The target was a bacterial heavy metal transport/detoxification protein.

Target sequence: MARYLLKVPDISCNHCKMRIQKALEEIGEKDFEVKVAEKEVIIDTENIEKVVKKLEEIDYPVEQAIIQ

Starting antibody Fv, with VH and VL each numbered sequentially: VH: QVQLQESGPGLVKPSETLSLTCTVSGGIDIHYQWSWVRQPPGKGLEWIGYILFGVVKIYNPSLKSRLTISVDMSKSQFSLTLSSATAADTAVYYCARFNPINEEQGYDYWGQGTLVTVSS VL: DIVMTQSPLSLPVTPGEPASISCRSSQSVAYSSGYNFLAWYLQKPGQSPQLLIYLASNRASGVPDRFSGSGSGTDFTLKISRVEAEDVGVYYCMQDLDAPYTFGQGTRLEIK

This is the structural model for those sequences.
């Protein structure tokens, strides 16, 4: 389990936020926050590869990460 | 301790594909940005791109249309291909490990570099 | 792209004297007010680059304390309090806030 700050530059509005939230819930993630203004997803997960792949599938690719 | 070593052909013909491999002793941890940086002879450093989490591929926009970075976890290797090579791609190519941890951020390990010359 | 501009580009120094290198970014490299995503690297003759300073002011492991970094936002400085012969090489600043990560042009430090 690690905490990630994921930069997702294609986040632009609350619609984007809702799509991302639903997608993360679909793959079983529970502990996350989508920040629209900062274009970030903060997530605690044991499977970052699955998270990143899902975000790419819905056209919100991760471009950078900080590990906290 | 980690060691990185670049390998690949030192001579590439114009219009062909430049291809390099970096072998990582100690293995590839997906939490690092496994990166390529190049330096034309006598010139400064140019960032090429990285692979992160095994699947996030981020490329310098100036090279993006020709560039692929990939990883082979079973061989502890990551690679660079740059299609349609020109003389402008002549450089020393470094592989490097970027530590993205918030409190220790930076390129902490570098390969020794390999010169690739693009020439007829 | 964030453009990094170093000065001077050539820095002849007498051993034992201080040296100072400036790095300026075209836009702020500060993140969340607490961190400046600015690093300094030294490339000694014939060698790969090596990390000196990360997050603007922190020395990397094994780096002598005569090296110090300072600055914030867009304006950064690397200082060497007493230059030694082993400090010869090219110094690069680099921003690592946003991809593409970008380097300054380099400052060649030489013993005169």
């Amino acid at each position: 389990m690690a905490r990630y700050l994921l930069k997702v530059p294609d986040i632009s509005c609350n619609h984007c936020k809702m799509r991302i939230q639903k997608a993360l819930e679909e793959i079983g993630e529970k502990d996350f926050e989508v920040k629209v203004a900062e274009k970030e997803v903060i997530i605690d997960t044991e499977n970052i590869e699955k998270v990143v792949k899902k975000l790419e599938e819905i056209d919100y690719p991760v471009e950078q990460a900080i590990i906290q | 301790q980690v060691q990185l070593q670049e390998s690949g052909p030192g001579l590439v013909k114009p219009s062909e594909t430049l291809s390099l491999t970096c072998t990582v002793s100690g293995g590839i941890d997906i939490h690092y940005q496994w990166s390529w940086v190049r330096q034309p002879p006598g010139k400064g450093l140019e960032w090429i791109g990285y692979i992160l989490f095994g699947v996030v591929k981020i490329y310098n926009p100036s090279l993006k249309s020709r560039l692929t970075i990939s990883v082979d976890m079973s061989k502890s290797q990551f690679s660079l291909t740059l299609s349609s090579a020109t003389a402008a791609d002549t450089a020393v190519y470094y592989c490097a490990r970027f530590n993205p941890i918030n409190e220790e951020q930076g390129y902490d390990y570098w390969g020794q570099g390999t010169l690739v010359t693009v020439s007829s | 792209d964030i453009v990094m501009t170093q000065s001077p580009l050539s820095l002849p120094v007498t051993p034992g004297e201080p040296a100072s290198i400036s790095c300026r970014s075209s836009q702020s490299v500060a993140y969340s007010s607490g961190y400046n995503f600015l690093a300094w690297y030294l490339q000694k003759p014939g060698q790969s680059p090596q990390l000196l300073i990360y997050l603007a002011s922190n020395r990397a492991s094994g780096v002598p304390d005569r090296f110090s970094g300072s600055g914030s936002g867009t304006d950064f400085t690397l200082k060497i309090s007493r230059v030694e012969a082993e400090d010869v090489g090219v110094y690069y600043c680099m921003q690592d806030l946003d991809a593409p990560y970008t380097f300054g042009q380099g400052t060649r430090l030489e013993i005169k």

All structures and effects on binding described here came from computation, and none was measured.

The substitution VL D98T, in CDR-L3, left predicted affinity essentially unchanged. The aspartate had formed a salt bridge with target K7, whereas the neutral threonine made no lasting contact with the target. The charge pair therefore appeared to contribute little, as is common when such pairs compete with water. The starting design remained the parent sequence.

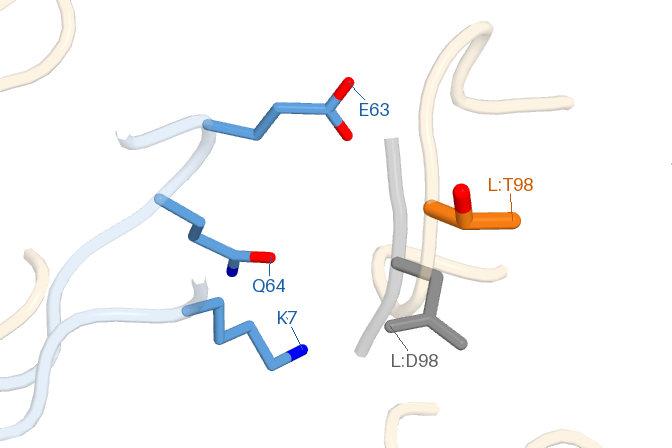
VL D98T is shown near target K7, E63 and Q64, with the old side chain in gray, the new one in orange and target residues in blue. These views use one predicted model apiece and draw its polar contacts as dashes; the text goes by what most predictions agree on, which may be fewer bonds.

At the adjacent position, VL L97H was predicted to destabilize the complex and was not kept. The leucine had hydrogen-bonded through its backbone to target K7 and Q64, and the histidine design could not be placed reliably on the target. Since histidine offers the same backbone groups, its side chain may have disturbed the loop shape that presented them.

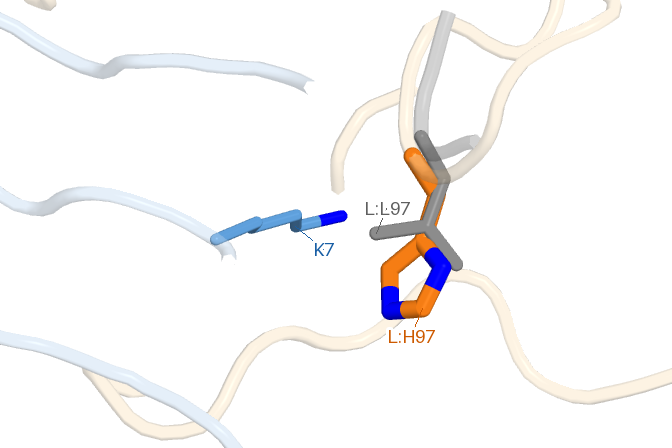
VL L97H is shown beside target K7.

With VH F53R, in CDR-H2, computed binding went down sharply. The phenylalanine had rested against target Y4, I48, V52 and A65, a largely nonpolar patch where a helix meets the strands. No dependable binding mode emerged for the arginine design, which was discarded. A flexible, charged side chain was probably a poor replacement for an aromatic ring on this surface.

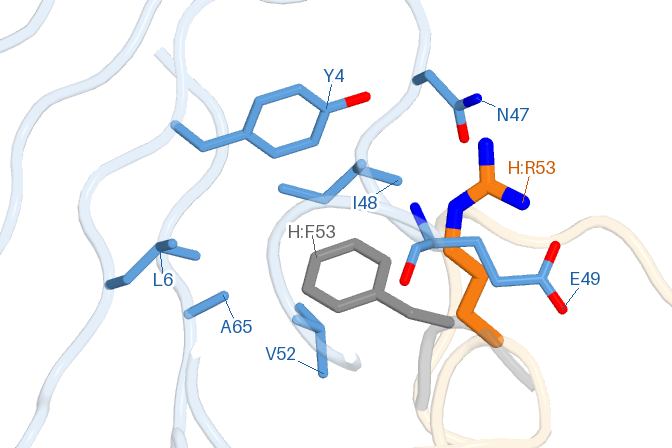
VH F53R is laid onto the pose of the parent sequence, among target residues including Y4, L6, I48, V52 and A65.

VH I58H, also in CDR-H2, was inferior to the parent sequence by the score. The isoleucine had lain against target E63, whose methylene groups can support nonpolar packing despite its charged tip. Histidine might in principle have paired with the carboxylate, but the modelled complex was too uncertain to show any such interaction, and isoleucine was retained.

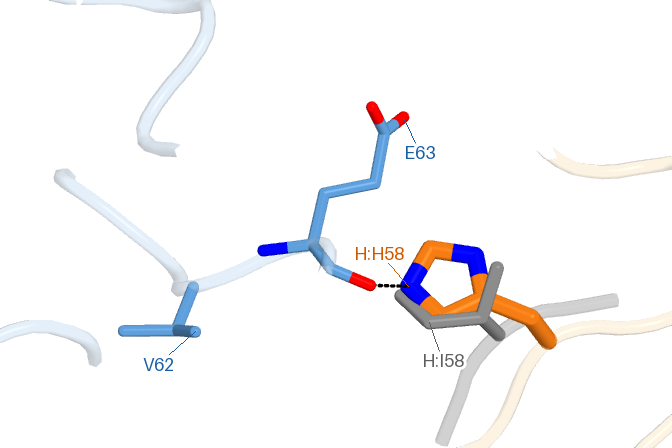
VH I58H is shown with target V62 and E63.

In CDR-L3, VL A99H was expected to reduce affinity and was set aside. The alanine had only grazed target Q64, and the histidine design yielded no trustworthy structure of the complex. So marginal a contact did not account for the decline.

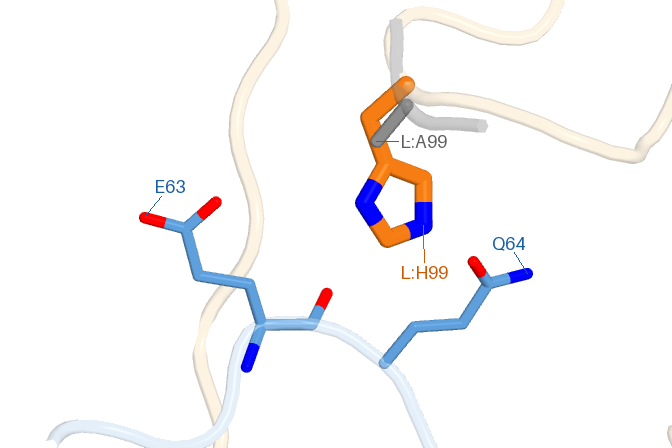
VL A99H is shown next to target E63 and Q64.

With VH H31N, in CDR-H1, predicted affinity rose greatly, and this design became the parent sequence. Like the histidine, the asparagine hydrogen-bonded to target Y4 and lay against Y4 and I67. Elsewhere, VH L52 came to rest on target Q64, while VH V56 lost its contact with target V52. The smaller amide may have preserved the hydrogen bond while letting the loops settle more favorably, although the contacts at the site itself did not explain so large a gain.

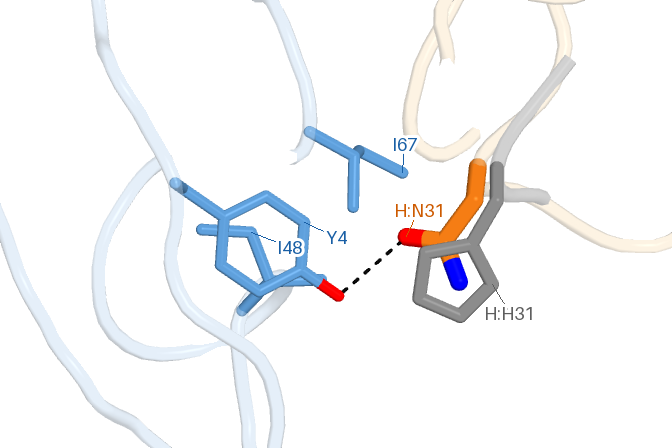
VH H31N is shown with target Y4, I48 and I67.

On this background, VH I58P lowered computed binding and was not carried forward. Proline only brushed target E63, against which isoleucine had packed. Contacts were also lost between VH L52 and target Q64, VH F53 and target L6, and VH N102 and target I66. Proline restricts the backbone and lacks an amide hydrogen, so a local distortion may have spread across the interface.

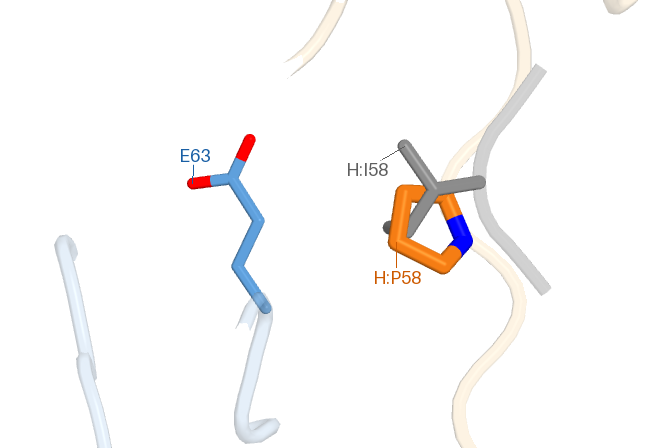
VH I58P is shown beside target E63.

The design VH I30V + VH P100E was predicted to destabilize the complex severely, and both substitutions were dropped. VH I30, in CDR-H1, had made only glancing contact with target I48 and E49. VH P100, in CDR-H3, had leaned on target I67 and shared a main-chain hydrogen bond with it. The new design had no well-defined bound arrangement. A carboxylate beside nonpolar target residues was a plausible cause, but the effects of the two substitutions could not be separated.

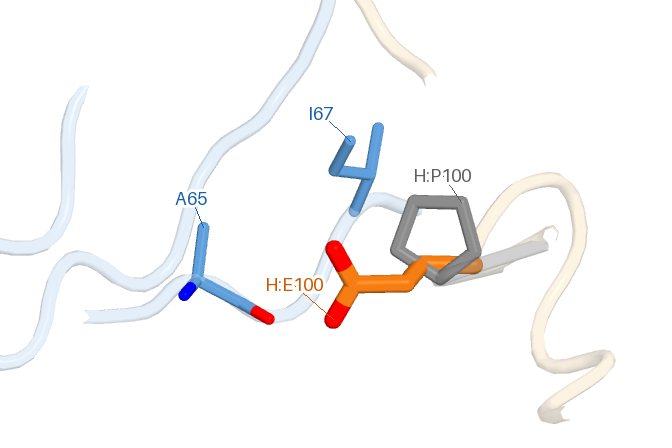
VH P100E is shown with target A65 and I67.

VH P100Q was expected to enhance affinity and joined VH H31N in the parent sequence. Glutamine kept the main-chain hydrogen bond to target I67, but packed against target A65 instead and hydrogen-bonded to its backbone. A neutral amide can both donate and accept hydrogen bonds, which probably suited this exposed strand. The gain came despite the loss of packing between VH N102 and target I66, of the VL L97 backbone bond to target Q64, and of the VL D98 salt bridge to target K7.

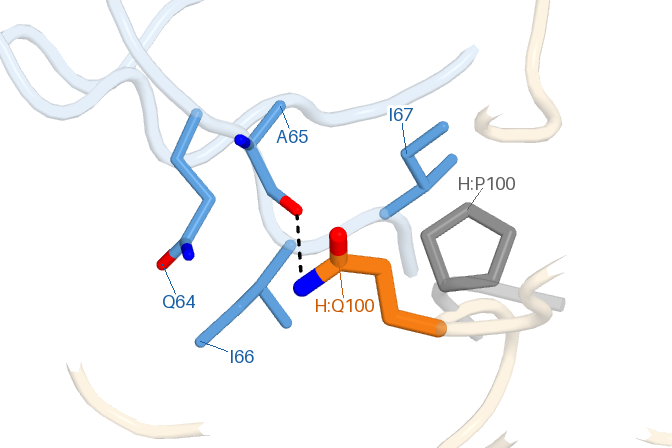
VH P100Q is shown along target Q64, A65, I66 and I67.

Predicted affinity fell steeply with VH Q100Y + VH I101T, leaving the parent sequence as it was. A bulky ring replaced the glutamine that had engaged target A65, and a smaller, polar residue replaced the isoleucine that had covered target I67. The resulting complex could not be modelled with confidence. Crowding by tyrosine, loss of nonpolar contact, or both could have been responsible.

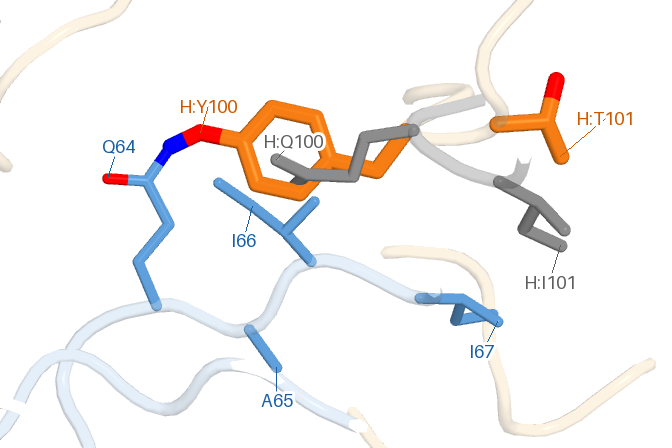
VH Q100Y + VH I101T is shown with target Q64 through I67.

VH L52S, in CDR-H2, was far inferior by the score and was rejected. The leucine had packed against target Q64, and no reliable placement was found for the serine design. Serine was probably too short and polar to fill the same space, and it may also have left the neighboring VH F53 less well supported.

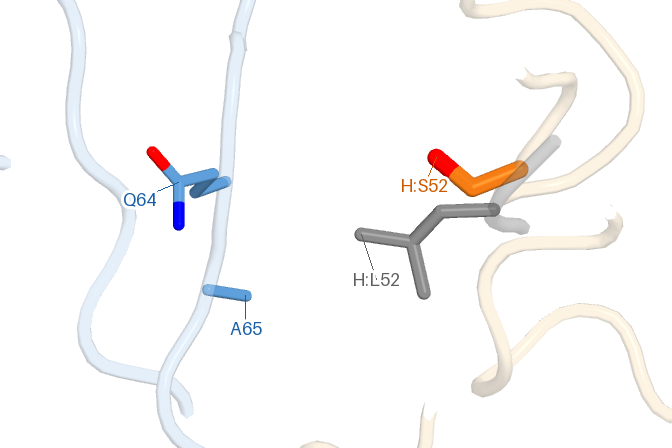
VH L52S is shown near target Q64 and A65.

In CDR-L1, VL Y31K caused a large drop in computed binding, so tyrosine was kept. Its ring had lain along target K7, and it had hydrogen-bonded to target E40. Lysine could conceivably have paired with that glutamate, but it removed the flat ring and would have brought a positive charge close to target K7. Either effect might have mattered, though the bound geometry remained unresolved.

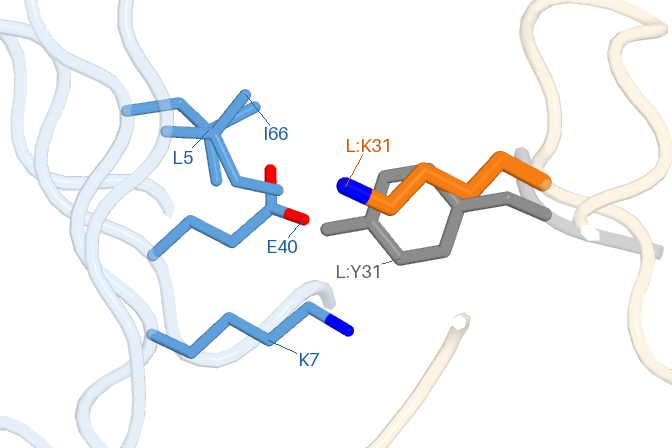
VL Y31K is shown among target L5, K7, E40 and I66.

VH L52I was expected to reduce affinity greatly and was not adopted. Whereas leucine had sat against target Q64, its isomer gave no credible model of the complex. Isoleucine is similarly large and hydrophobic but branches closer to the backbone. Taken with the serine design, this suggested that the position depended on the shape of leucine and that hydrophobicity alone was insufficient.

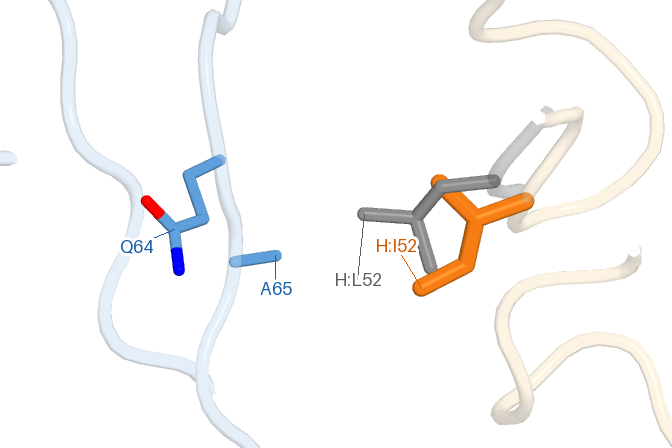
VH L52I is shown with target Q64 and A65.

With VH I101L, in CDR-H3, predicted affinity fell, and the parent sequence was retained. Both side chains packed against target I67, so the contacts offered no explanation. The β-branched isoleucine may have fitted more closely or favored an extended backbone beside the target strand.

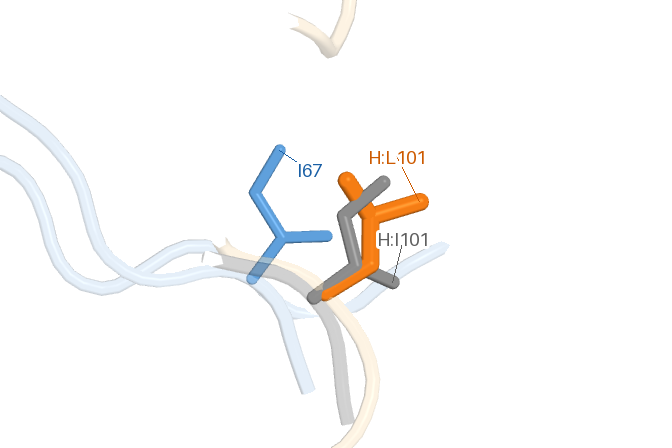
VH I101L is shown beside target I67.

VH N31I was predicted to destabilize the complex, and asparagine stayed in place. Isoleucine still touched target I67 but gave up both the hydrogen bond and the packing with target Y4. Engaging that tyrosine thus seemed to matter. Histidine had also bonded to it, however, so the advantage of asparagine probably lay in combining polarity with small size.

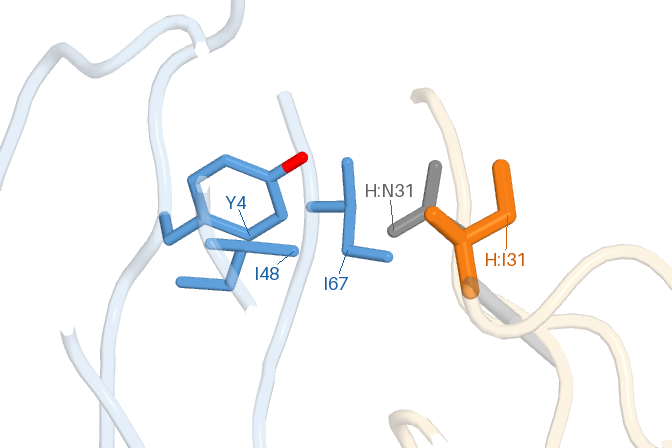
VH N31I is shown near target Y4, I48 and I67.

In CDR-L3, VL D96S + VL A99L was predicted to stabilize the complex, and both substitutions were kept. Serine, like aspartate, only skimmed target Q64. Leucine packed against target E63 and Q64, where the alanine of the parent sequence had made no persistent contact. VL Y31 also regained contact with target I66, while VH L52 lost its hold on target Q64, hinting that its importance lay partly in supporting its own loop. Added nonpolar packing, the removal of a negative charge near target E63, or both may have helped, but neither substitution was tested alone.

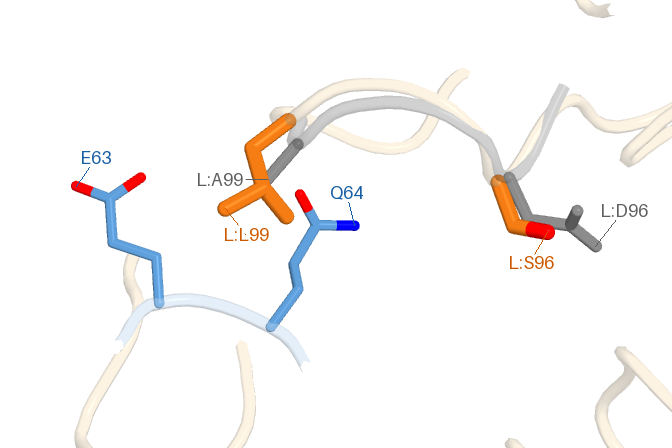
VL D96S + VL A99L is shown with target E63 and Q64.

The best design of the series carried VH H31N + VH P100Q + VL D96S + VL A99L. It was far superior to the starting design by the score, and its interface was predicted with confidence.

Final sequence: VH: QVQLQESGPGLVKPSETLSLTCTVSGGIDINYQWSWVRQPPGKGLEWIGYILFGVVKIYNPSLKSRLTISVDMSKSQFSLTLSSATAADTAVYYCARFNQINEEQGYDYWGQGTLVTVSS VL: DIVMTQSPLSLPVTPGEPASISCRSSQSVAYSSGYNFLAWYLQKPGQSPQLLIYLASNRASGVPDRFSGSGSGTDFTLKISRVEAEDVGVYYCMQSLDLPYTFGQGTRLEIK

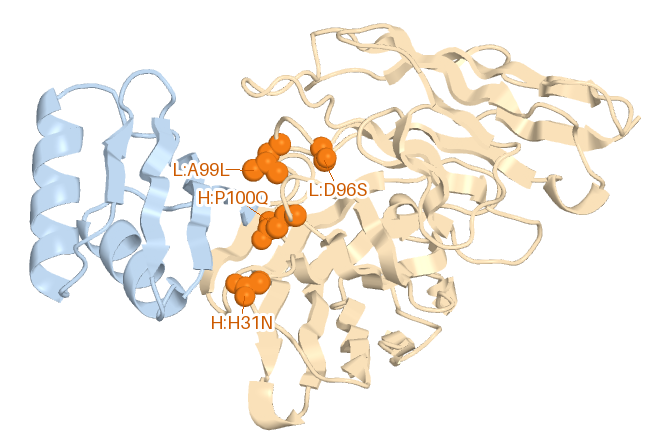
The whole final complex is shown with the target in pale blue, the binder in pale orange and the side chains that differ from the start as orange spheres.

Overall, the predictions favored a binder that followed the target strand from E63 to I67 and covered the adjoining nonpolar patch. In the final model, aromatic VH F53 occupied that patch, formed by target Y4, L6, I48, V52 and A65, while the small amide of VH N31 hydrogen-bonded to target Y4. VH Q100 and VH N102 paired with the main chain of target I67, and VH Y50 bonded to the backbone of target E63. Along this strand, the preferred side chains were a neutral amide at VH 100, leucine at VH 52, and isoleucine at VH 58 and VH 101. Tyrosine at VL 31 bridged target K7 and E40 and joined VL F37 against target I66, and leucine at VL 99 was favored in combination with serine at VL 96.

The predictions argued against replacing the aromatic residues at VH 53 and VL 31 with positive charges, against histidine at VH 58, VL 97 or VL 99, and against proline at VH 58. They also disfavored isoleucine at VH 31, serine at VH 52, and the paired substitutions that placed glutamate or tyrosine at VH 100. Even exchanging leucine and isoleucine at VH 52 or VH 101 lowered computed binding, whereas the salt bridge to target K7 appeared dispensable. Closely fitted packing and uncharged hydrogen bonds were what the predictions favored most on this surface.